Client: How does an antibody grip a surface crowded with arginines, whose positive charges sit on long, flexible stalks? My target is a DNA-binding XRE family transcriptional regulator from Microbacteriaceae.

Target: MTAQAADAARILGQQIRLARHANRMTAARLAELVDVSPRVITLIERGDPAVSLGNVLNAATHAGVPLFDITDPKTLSRMRQQGEQALTLVPSNVRNRRERELDGDF

Starting Fv: VH: EVQLVQSGAEVKKPGSSVKVSCKASGGTFRDNSFSWVRQAPGQGLEWMGVIDPKKGTTNYAQKFQGRVTITADESTSTAYMELSSLRSEDTAVYYCARSLVTDDVFLSWGQGTLVTVSS VL: NFMLTQPHSVSESPGKTVTISCTRSSGSIDDSVIQWYQQRPGSAPTTVIYEDIERFSGVPDRFSGSIDSSSNSASLTISGLKTEDEADYYCQSYDYSLKVWVFGGGTKLTVL

Predicted structure:
């Protein structure tokens, strides 16, 4: 794991802990909302990379930590839909074949 | 950082009550919970109960339910524990302990108050 | 619903390493968040380890905490033992179903 990725995990964990403390929320309460044990919450807040991405993201949203600087579920969903549209406009098989043909004109 | 200072030692007769105080200094009193933990001579630590001073809510260990009353006075930053119907088995050192309302760890401990119950 | 069981006593020589166990009687240790406290003779307890592995402010790095899921236990390990480490040690957790604090029975560490 890169040092940057490790720091990012720790920073997200710190943001989750600060947010739940600001809301007077216990680790146990956040654990209930995420459907994990309270230990998993302490691992998330420590930035442990072994915790599943889904549990980390659920903890962030329940604690009120913005993901991609967004807290509004509708805005986040709109960003996802825009990404899906962008991916459908770039066919993977055709693009990969064109790139090889252009590079390999030989 | 937060200091807890308890009232002095007490000698009590069986059947009486005792009220121990725990004054907190430093930090924000209402952001903490205060527990009472006792230790009989030669024995381990035994949790008795807790108060959240902001909400005024308490919870007690089943063993002490009906005999213990934990209160708090936010204006004086003081928590209290009163134990009634004292018996010789209640002879112990009584500690107050502070945690953040968001956490399970005891971050600060009072110096302890010896309560001796003898006839 | 659960108890935390510790050995009654452990002893070891200065400079050596000791491990104090804390075994959960029912349910999984993985559902517990474990704290450790030190109590020197005649003194109030002080916090050593919180949230399984985190050292409290001022605690030397020769103190460490760990969890072993296979033995359903937590451990406090003290390396480079000093005579000042002679104390009683308690593990502690919270029972989320009963909403009560649970202490282990305590372990007397003797440094000979």
């Amino acid at each position: 794991m890169t040092a940057q990725a490790a720091d990012a995990a720790r920073i997200l964990g710190q943001q989750i802990r600060l947010a739940r403390h600001a809301n007077r929320m216990t680790a146990a309460r956040l654990a209930e909302l995420v459907d994990v044990s309270p230990r998993v919450i302490t691992l998330i807040e420590r930035g442990d990379p072994a915790v599943s991405l889904g549990n980390v993201l659920n903890a962030a949203t329940h604690a009120g930590v913005p993901l991609f600087d967004i807290t509004d579920p509708k805005t986040l969903s709109r960003m996802r839909q825009q990404g899906e549209q962008a991916l459908t406009l770039v066919p993977s098989n055709v693009r990969n074949r064109r790139e090889r043909e252009l590079d390999g004109d030989f | 950082e937060v200091q807890l200072v308890q009232s002095g030692a007490e000698v009590k007769k069986p059947g009486s009550s005792v009220k121990v105080s725990c004054k907190a200094s430093g930090g924000t009193f209402r952001d903490n919970s205060f527990s009472w933990v006792r230790q009989a001579p030669g024995q381990g630590l035994e949790w008795m109960g807790v108060i959240d001073p902001k909400k005024g809510t308490t919870n007690y260990a089943q063993k002490f339910q009906g005999r213990v009353t934990i209160t708090a006075d936010e204006s004086t930053s003081t928590a209290y524990m009163e134990l009634s119907s004292l018996r010789s088995e209640d002879t112990a050192v009584y500690y107050c302990a502070r945690s953040l309302v968001t956490d399970d760890v005891f971050l600060s401990w009072g110096q302890g108050t010896l309560v001796t119950v003898s006839s | 619903n659960f108890m935390l069981t510790q050995p009654h006593s452990v002893s070891e020589s200065p400079g050596k390493t000791v491990t104090i166990s804390c075994t959960r009687s029912s349910g999984s240790i993985d559902d517990s968040v474990i704290q450790w406290y030190q109590q020197r003779p005649g003194s109030a307890p002080t916090t050593v380890i919180y949230e399984d592995i985190e050292r409290f402010s001022g605690v030397p790095d020769r103190f460490s905490g760990s969890i072993d899921s296979s033995s359903n236990s937590a451990s406090l390990t003290i390396s480079g033992l000093k005579t000042e480490d002679e104390a009683d040690y308690y593990c502690q957790s919270y029972d989320y179903s009963l909403k009560v604090w649970v202490f282990g029975g305590g372990t007397k560490l003797t440094v000979l």

Consultant: The structures and binding effects here all come from computation, with no experimental measurements. Antibody residues carry H: or L:, target residues have no prefix, and numbering is sequential along each chain.

Client: The first mutant combines H:K55Y and L:V33I. In CDR-H2, H:Lys55 sits near the like-charged Arg24; in CDR-L1, L:Val33 rests against Pro38 and Thr42. Is this a better binder than the start?

Consultant: Yes, it is predicted to be, and both replacements stay. Tyrosine grazes Arg24, while isoleucine keeps valine's partners. Less repulsion or fuller packing could be responsible.

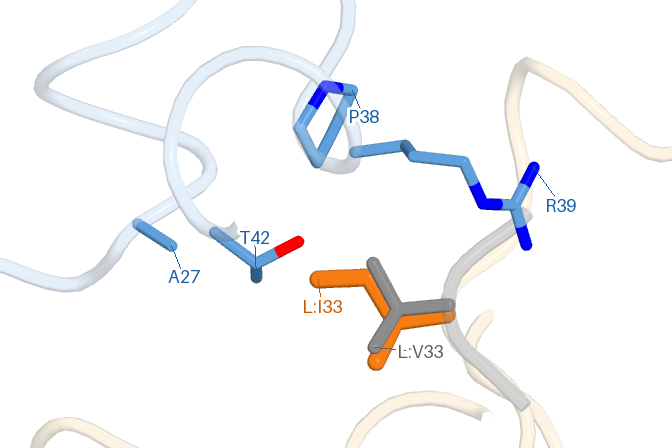
L:V33I beside Ala27, Pro38, Arg39 and Thr42, with the old side chain gray, the new orange and target residues blue. Each close-up shows one of several predicted models, with close polar atoms joined by dashes; some don't hold up in repeat predictions, and the text doesn't count them.

Client: H:Arg30 in CDR-H1 makes a backbone hydrogen bond with Arg24; H:Asp104 in CDR-H3 has no lasting contact. Are H:R30S and H:D104E beneficial?

Consultant: Yes, the computed effect is beneficial, and both carry forward. Serine keeps the backbone bond, and glutamate brushes Thr26. Shedding positive charge may suit this site, but the contributions cannot be separated.

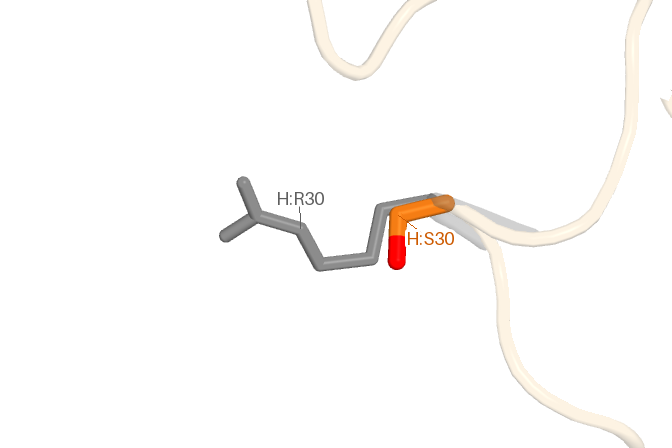
H:R30S, with no target residue near enough to draw.

Client: L:Ile34 grazes Arg39, and L:Asp52 in CDR-L2 forms a salt bridge with it. Do L:I34V and L:D52P make a better binder?

Consultant: No, a far worse one is predicted. Valine makes no stable contact, proline only skims Arg39, and L:Ile29, L:Asp30 and L:Ser32 lose their backbone bonds to it. The pair seems to dismantle that arginine's cradle.

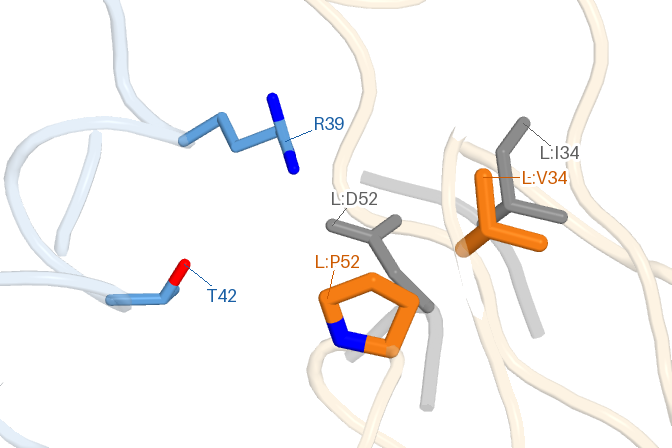
L:D52P and L:I34V with Arg39 and Thr42.

Client: L:Ile29 has that backbone bond to Arg39, and L:Ile33 lies against Pro38 and Thr42. Is L:I29Q with L:I33Q worth pursuing?

Consultant: No, it is expected to bind far worse. L:Gln29 loses steady contact, while L:Gln33 hydrogen-bonds to Thr42. One polar bond probably cannot repay the lost packing and backbone bond.

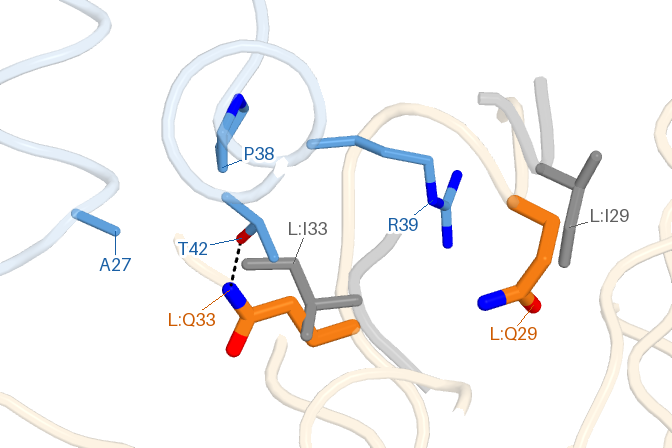
L:I33Q and L:I29Q with Ala27, Pro38, Arg39 and Thr42.

Client: H:Val101 leans on Arg24, as L:Ile33 does on Pro38 and Thr42. Would H:V101D with L:I33D be stronger or weaker?

Consultant: Much weaker, by prediction. No reliable pose emerges, so the new contacts are unknown. Even on a positive target, burying carboxylates at nonpolar contacts is probably costly.

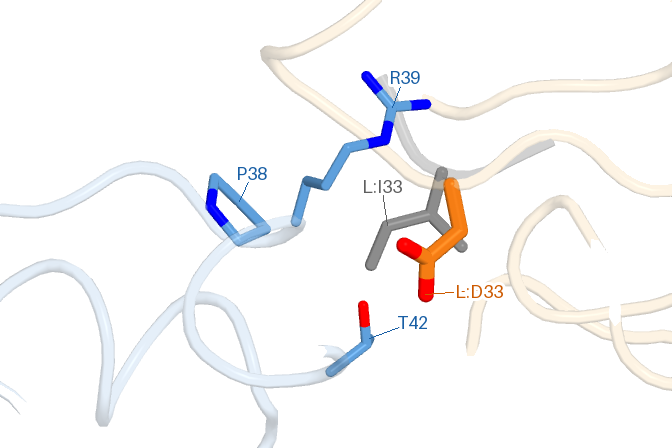
L:I33D laid onto the earlier design's pose, with Pro38, Arg39 and Thr42.

Client: H:Thr102 has a backbone bond with Arg20, hydrogen-bonds to His21 and nestles against His21, Arg24 and Met25. H:Asp103 forms salt bridges with Arg17 and Arg20. Does H:T102G with H:D103E beat the best design so far?

Consultant: No, it is modelled as far poorer. Glutamate keeps both bridges and engages His21, and H:Tyr55 settles against Arg24, but glycine makes only glancing contacts. Lost threonine packing and a looser loop may outweigh the gains.

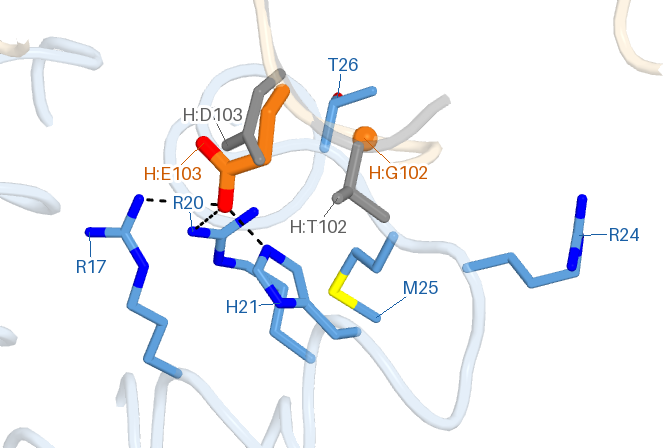
H:T102G and H:D103E with Arg17, Arg20, His21, Arg24, Met25 and Thr26.

Client: H:Lys54 presses against Arg24 despite their like charges. Is H:K54E beneficial alongside H:T102G, which removes that same threonine?

Consultant: No, the pair is predicted to be highly detrimental. Without a trustworthy pose, contacts cannot explain why.

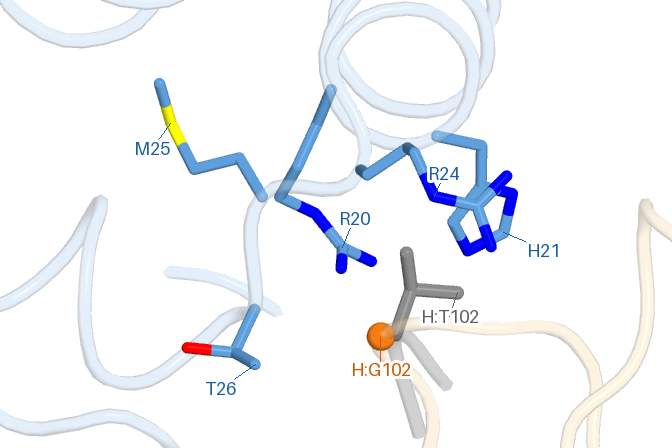
H:T102G with Arg20, His21, Arg24, Met25 and Thr26.

Client: H:Tyr55 only grazes Arg24. Does H:Y55F make a better binder?

Consultant: No, predicted binding is about the same, so tyrosine stays. Phenylalanine also grazes Arg24, and L:Asp30 loses a backbone bond to Ser37. The hydroxyl appears dispensable here.

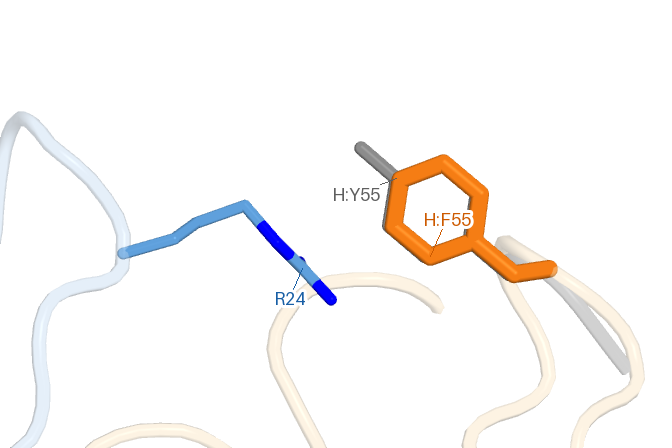
H:Y55F beside Arg24.

Client: Is H:K54E alone worth pursuing, given that the lysine lies against the positive Arg24?

Consultant: No, it is computed to bind worse, although H:Glu54 and H:Asp31 both gain salt bridges to Arg24. Perhaps lysine's packing is worth more than bridges that must compete with water. The larger loss when H:T102G is added suggests that the threonine matters too.

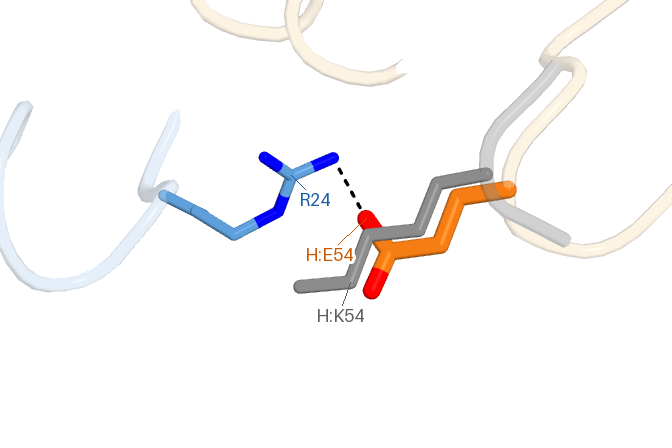
H:K54E beside Arg24.

Client: H:Y55K replaces the tyrosine skimming Arg24, and H:T102G the threonine against His21, Arg24 and Met25. Stronger or weaker together?

Consultant: Far weaker in the prediction, with no dependable pose. Glycine is again a suspect, though this pair does not isolate it.

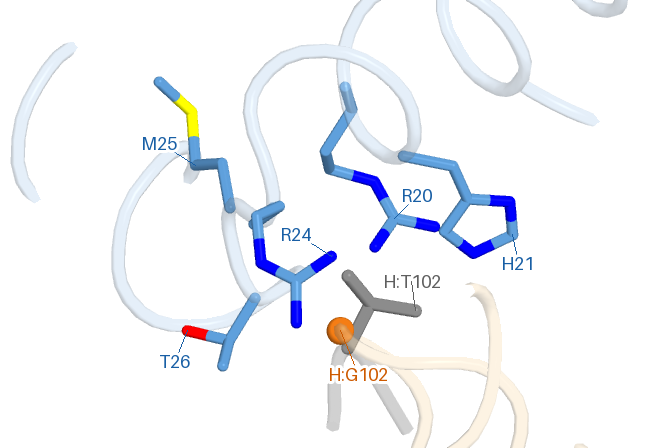
H:T102G among Arg20, His21, Arg24, Met25 and Thr26.

Client: H:Glu104 just brushes Thr26. Is the H:E104T mutant better than the best design so far?

Consultant: No, it is predicted to be poorer. Threonine holds no steady contact. So faint a touch explains little, but losing negative charge may weaken longer-range attraction.

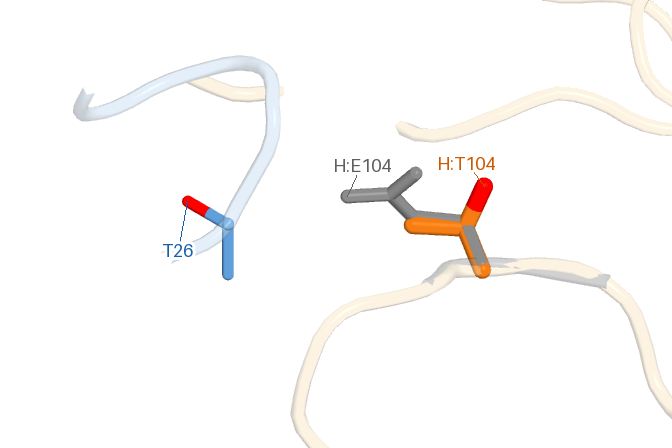
H:E104T near Thr26.

Client: L:Asp31 lightly touches Ser37, Pro38 and Arg39. Can L:D31E be regarded as beneficial?

Consultant: No, it is computed to be inconsequential, and aspartate stays. Glutamate still skims Ser37 and Pro38; this peripheral position seems to accept either acid.

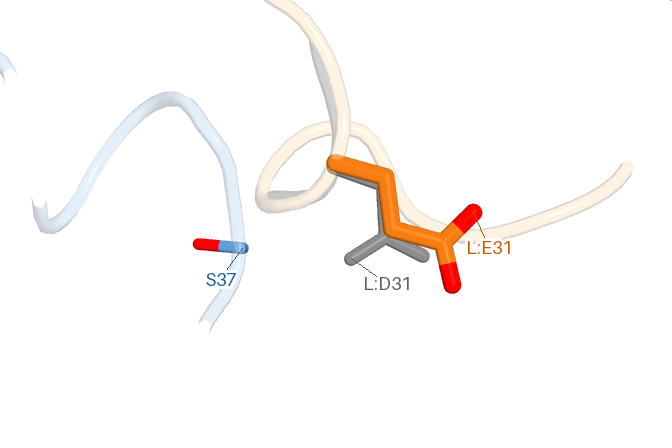
L:D31E near Ser37.

Client: H:Val105 in CDR-H3 has no persistent target contact. Does H:V105P make a better binder?

Consultant: Yes, in the prediction it does, and it is kept. Proline makes no steady contact either, but the pose shifts. Arg24 gains a backbone bond with H:Asp31, a hydrogen bond with H:Ser33 and packing from H:Tyr55, and the charge of H:Lys54 is no longer close. The bonds from H:Ser30 to Arg24 and H:Thr102 to His21 disappear. Proline restricts the backbone, so it may act by reshaping the loop.

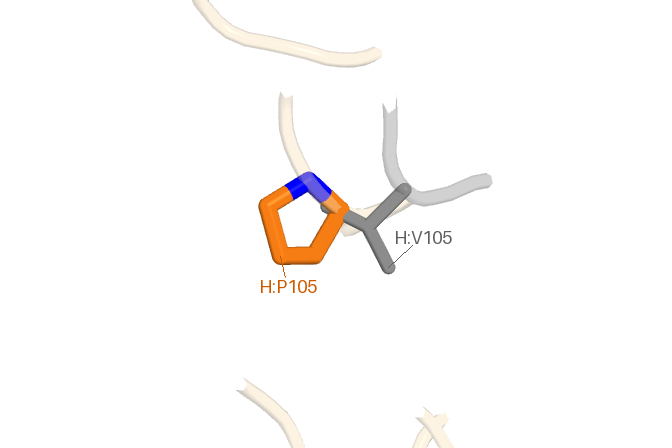
H:V105P, with no target residue near enough to draw.

Client: H:Tyr55 now rests on Arg24, while H:Leu100 lies against His21 and has a backbone bond with Arg24. Is H:Y55K with H:L100I worth pursuing?

Consultant: Yes, it is expected to bind better, and both are kept. Lysine lies along Arg24 and hydrogen-bonds to its backbone; isoleucine preserves leucine's contacts. The shifted pose may offer lysine a partner where the starting pose offers repulsion, or isoleucine's branching may steady the loop.

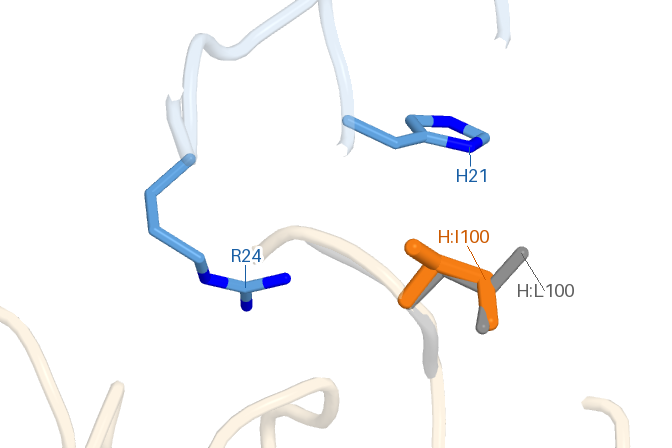
H:L100I with His21 and Arg24.

Client: H:Ile100 holds those contacts with His21 and Arg24. H:Glu104, though near the like-charged Glu45, now forms a salt bridge with Arg20 and both touches and hydrogen-bonds to His21. Would H:I100P with H:E104G be stronger or weaker?

Consultant: Much weaker, as modelled. Proline retains isoleucine's contacts and L:Ile33 gains packing against Pro38, but glycine holds nothing. Losing glutamate's network is the likeliest cause, although proline could also strain the loop.

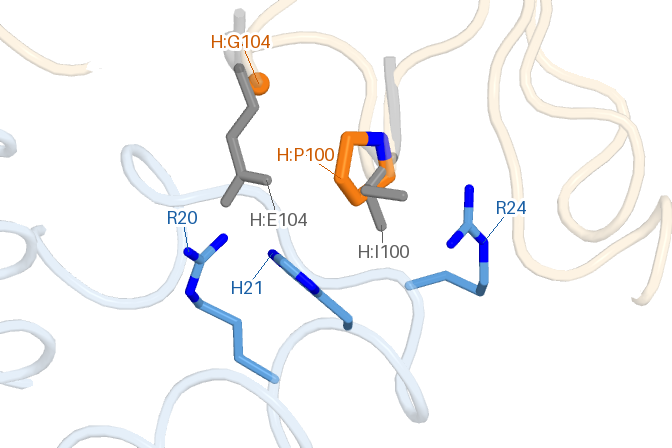
H:I100P and H:E104G with Arg20, His21 and Arg24.

Client: Which design comes out best overall?

Consultant: The one carrying H:R30S, H:L100I, H:D104E, H:V105P and L:V33I, with H:Lys55 restored. Its predicted binding is far better than the start's, and its interface is modelled with confidence.

Final Fv: VH: EVQLVQSGAEVKKPGSSVKVSCKASGGTFSDNSFSWVRQAPGQGLEWMGVIDPKKGTTNYAQKFQGRVTITADESTSTAYMELSSLRSEDTAVYYCARSIVTDEPFLSWGQGTLVTVSS VL: NFMLTQPHSVSESPGKTVTISCTRSSGSIDDSIIQWYQQRPGSAPTTVIYEDIERFSGVPDRFSGSIDSSSNSASLTISGLKTEDEADYYCQSYDYSLKVWVFGGGTKLTVL

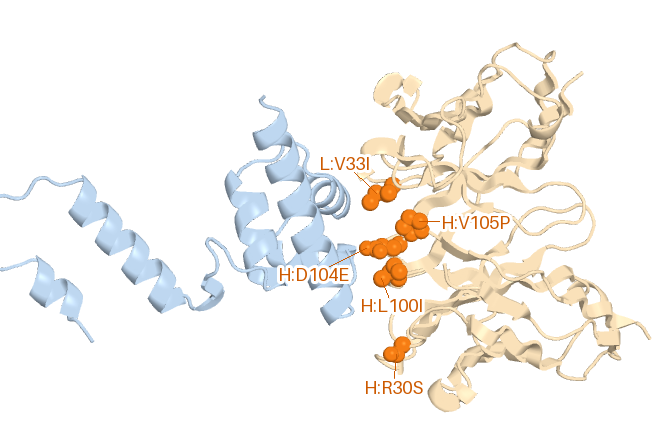
The final complex, with the target pale blue, the binder pale orange and side chains that differ from the start as orange spheres.

Client: What does this target want from a binder?

Consultant: The predictions favor surrounding Arg24 with mixed chemistry: a salt bridge from H:Asp52, hydrogen bonds with H:Asp31, H:Ser33, H:Lys55 and the H:Ile100 backbone, and packing from H:Lys54, H:Lys55 and H:Val101. They favor well-placed acids elsewhere, with H:Glu104 at Arg20, L:Glu51 at Arg17 and L:Glu54 at Arg46, while H:Asp103 bonds to the backbone of Ala27 and Ala28. Nonpolar surfaces complete the fit: H:Ile100 on His21, L:Ile33 on Arg39, L:Ile53 on Arg46, and L:Tyr96 on Ala28 and Pro38. H:Pro105 probably shapes CDR-H3.

They disfavor glycine at H:102 or H:104, polar side chains at L:33 and proline at L:52, though that evidence comes from paired replacements, mostly in the earlier pose. They also argue against trading a packing contact for an acid merely because an arginine is nearby.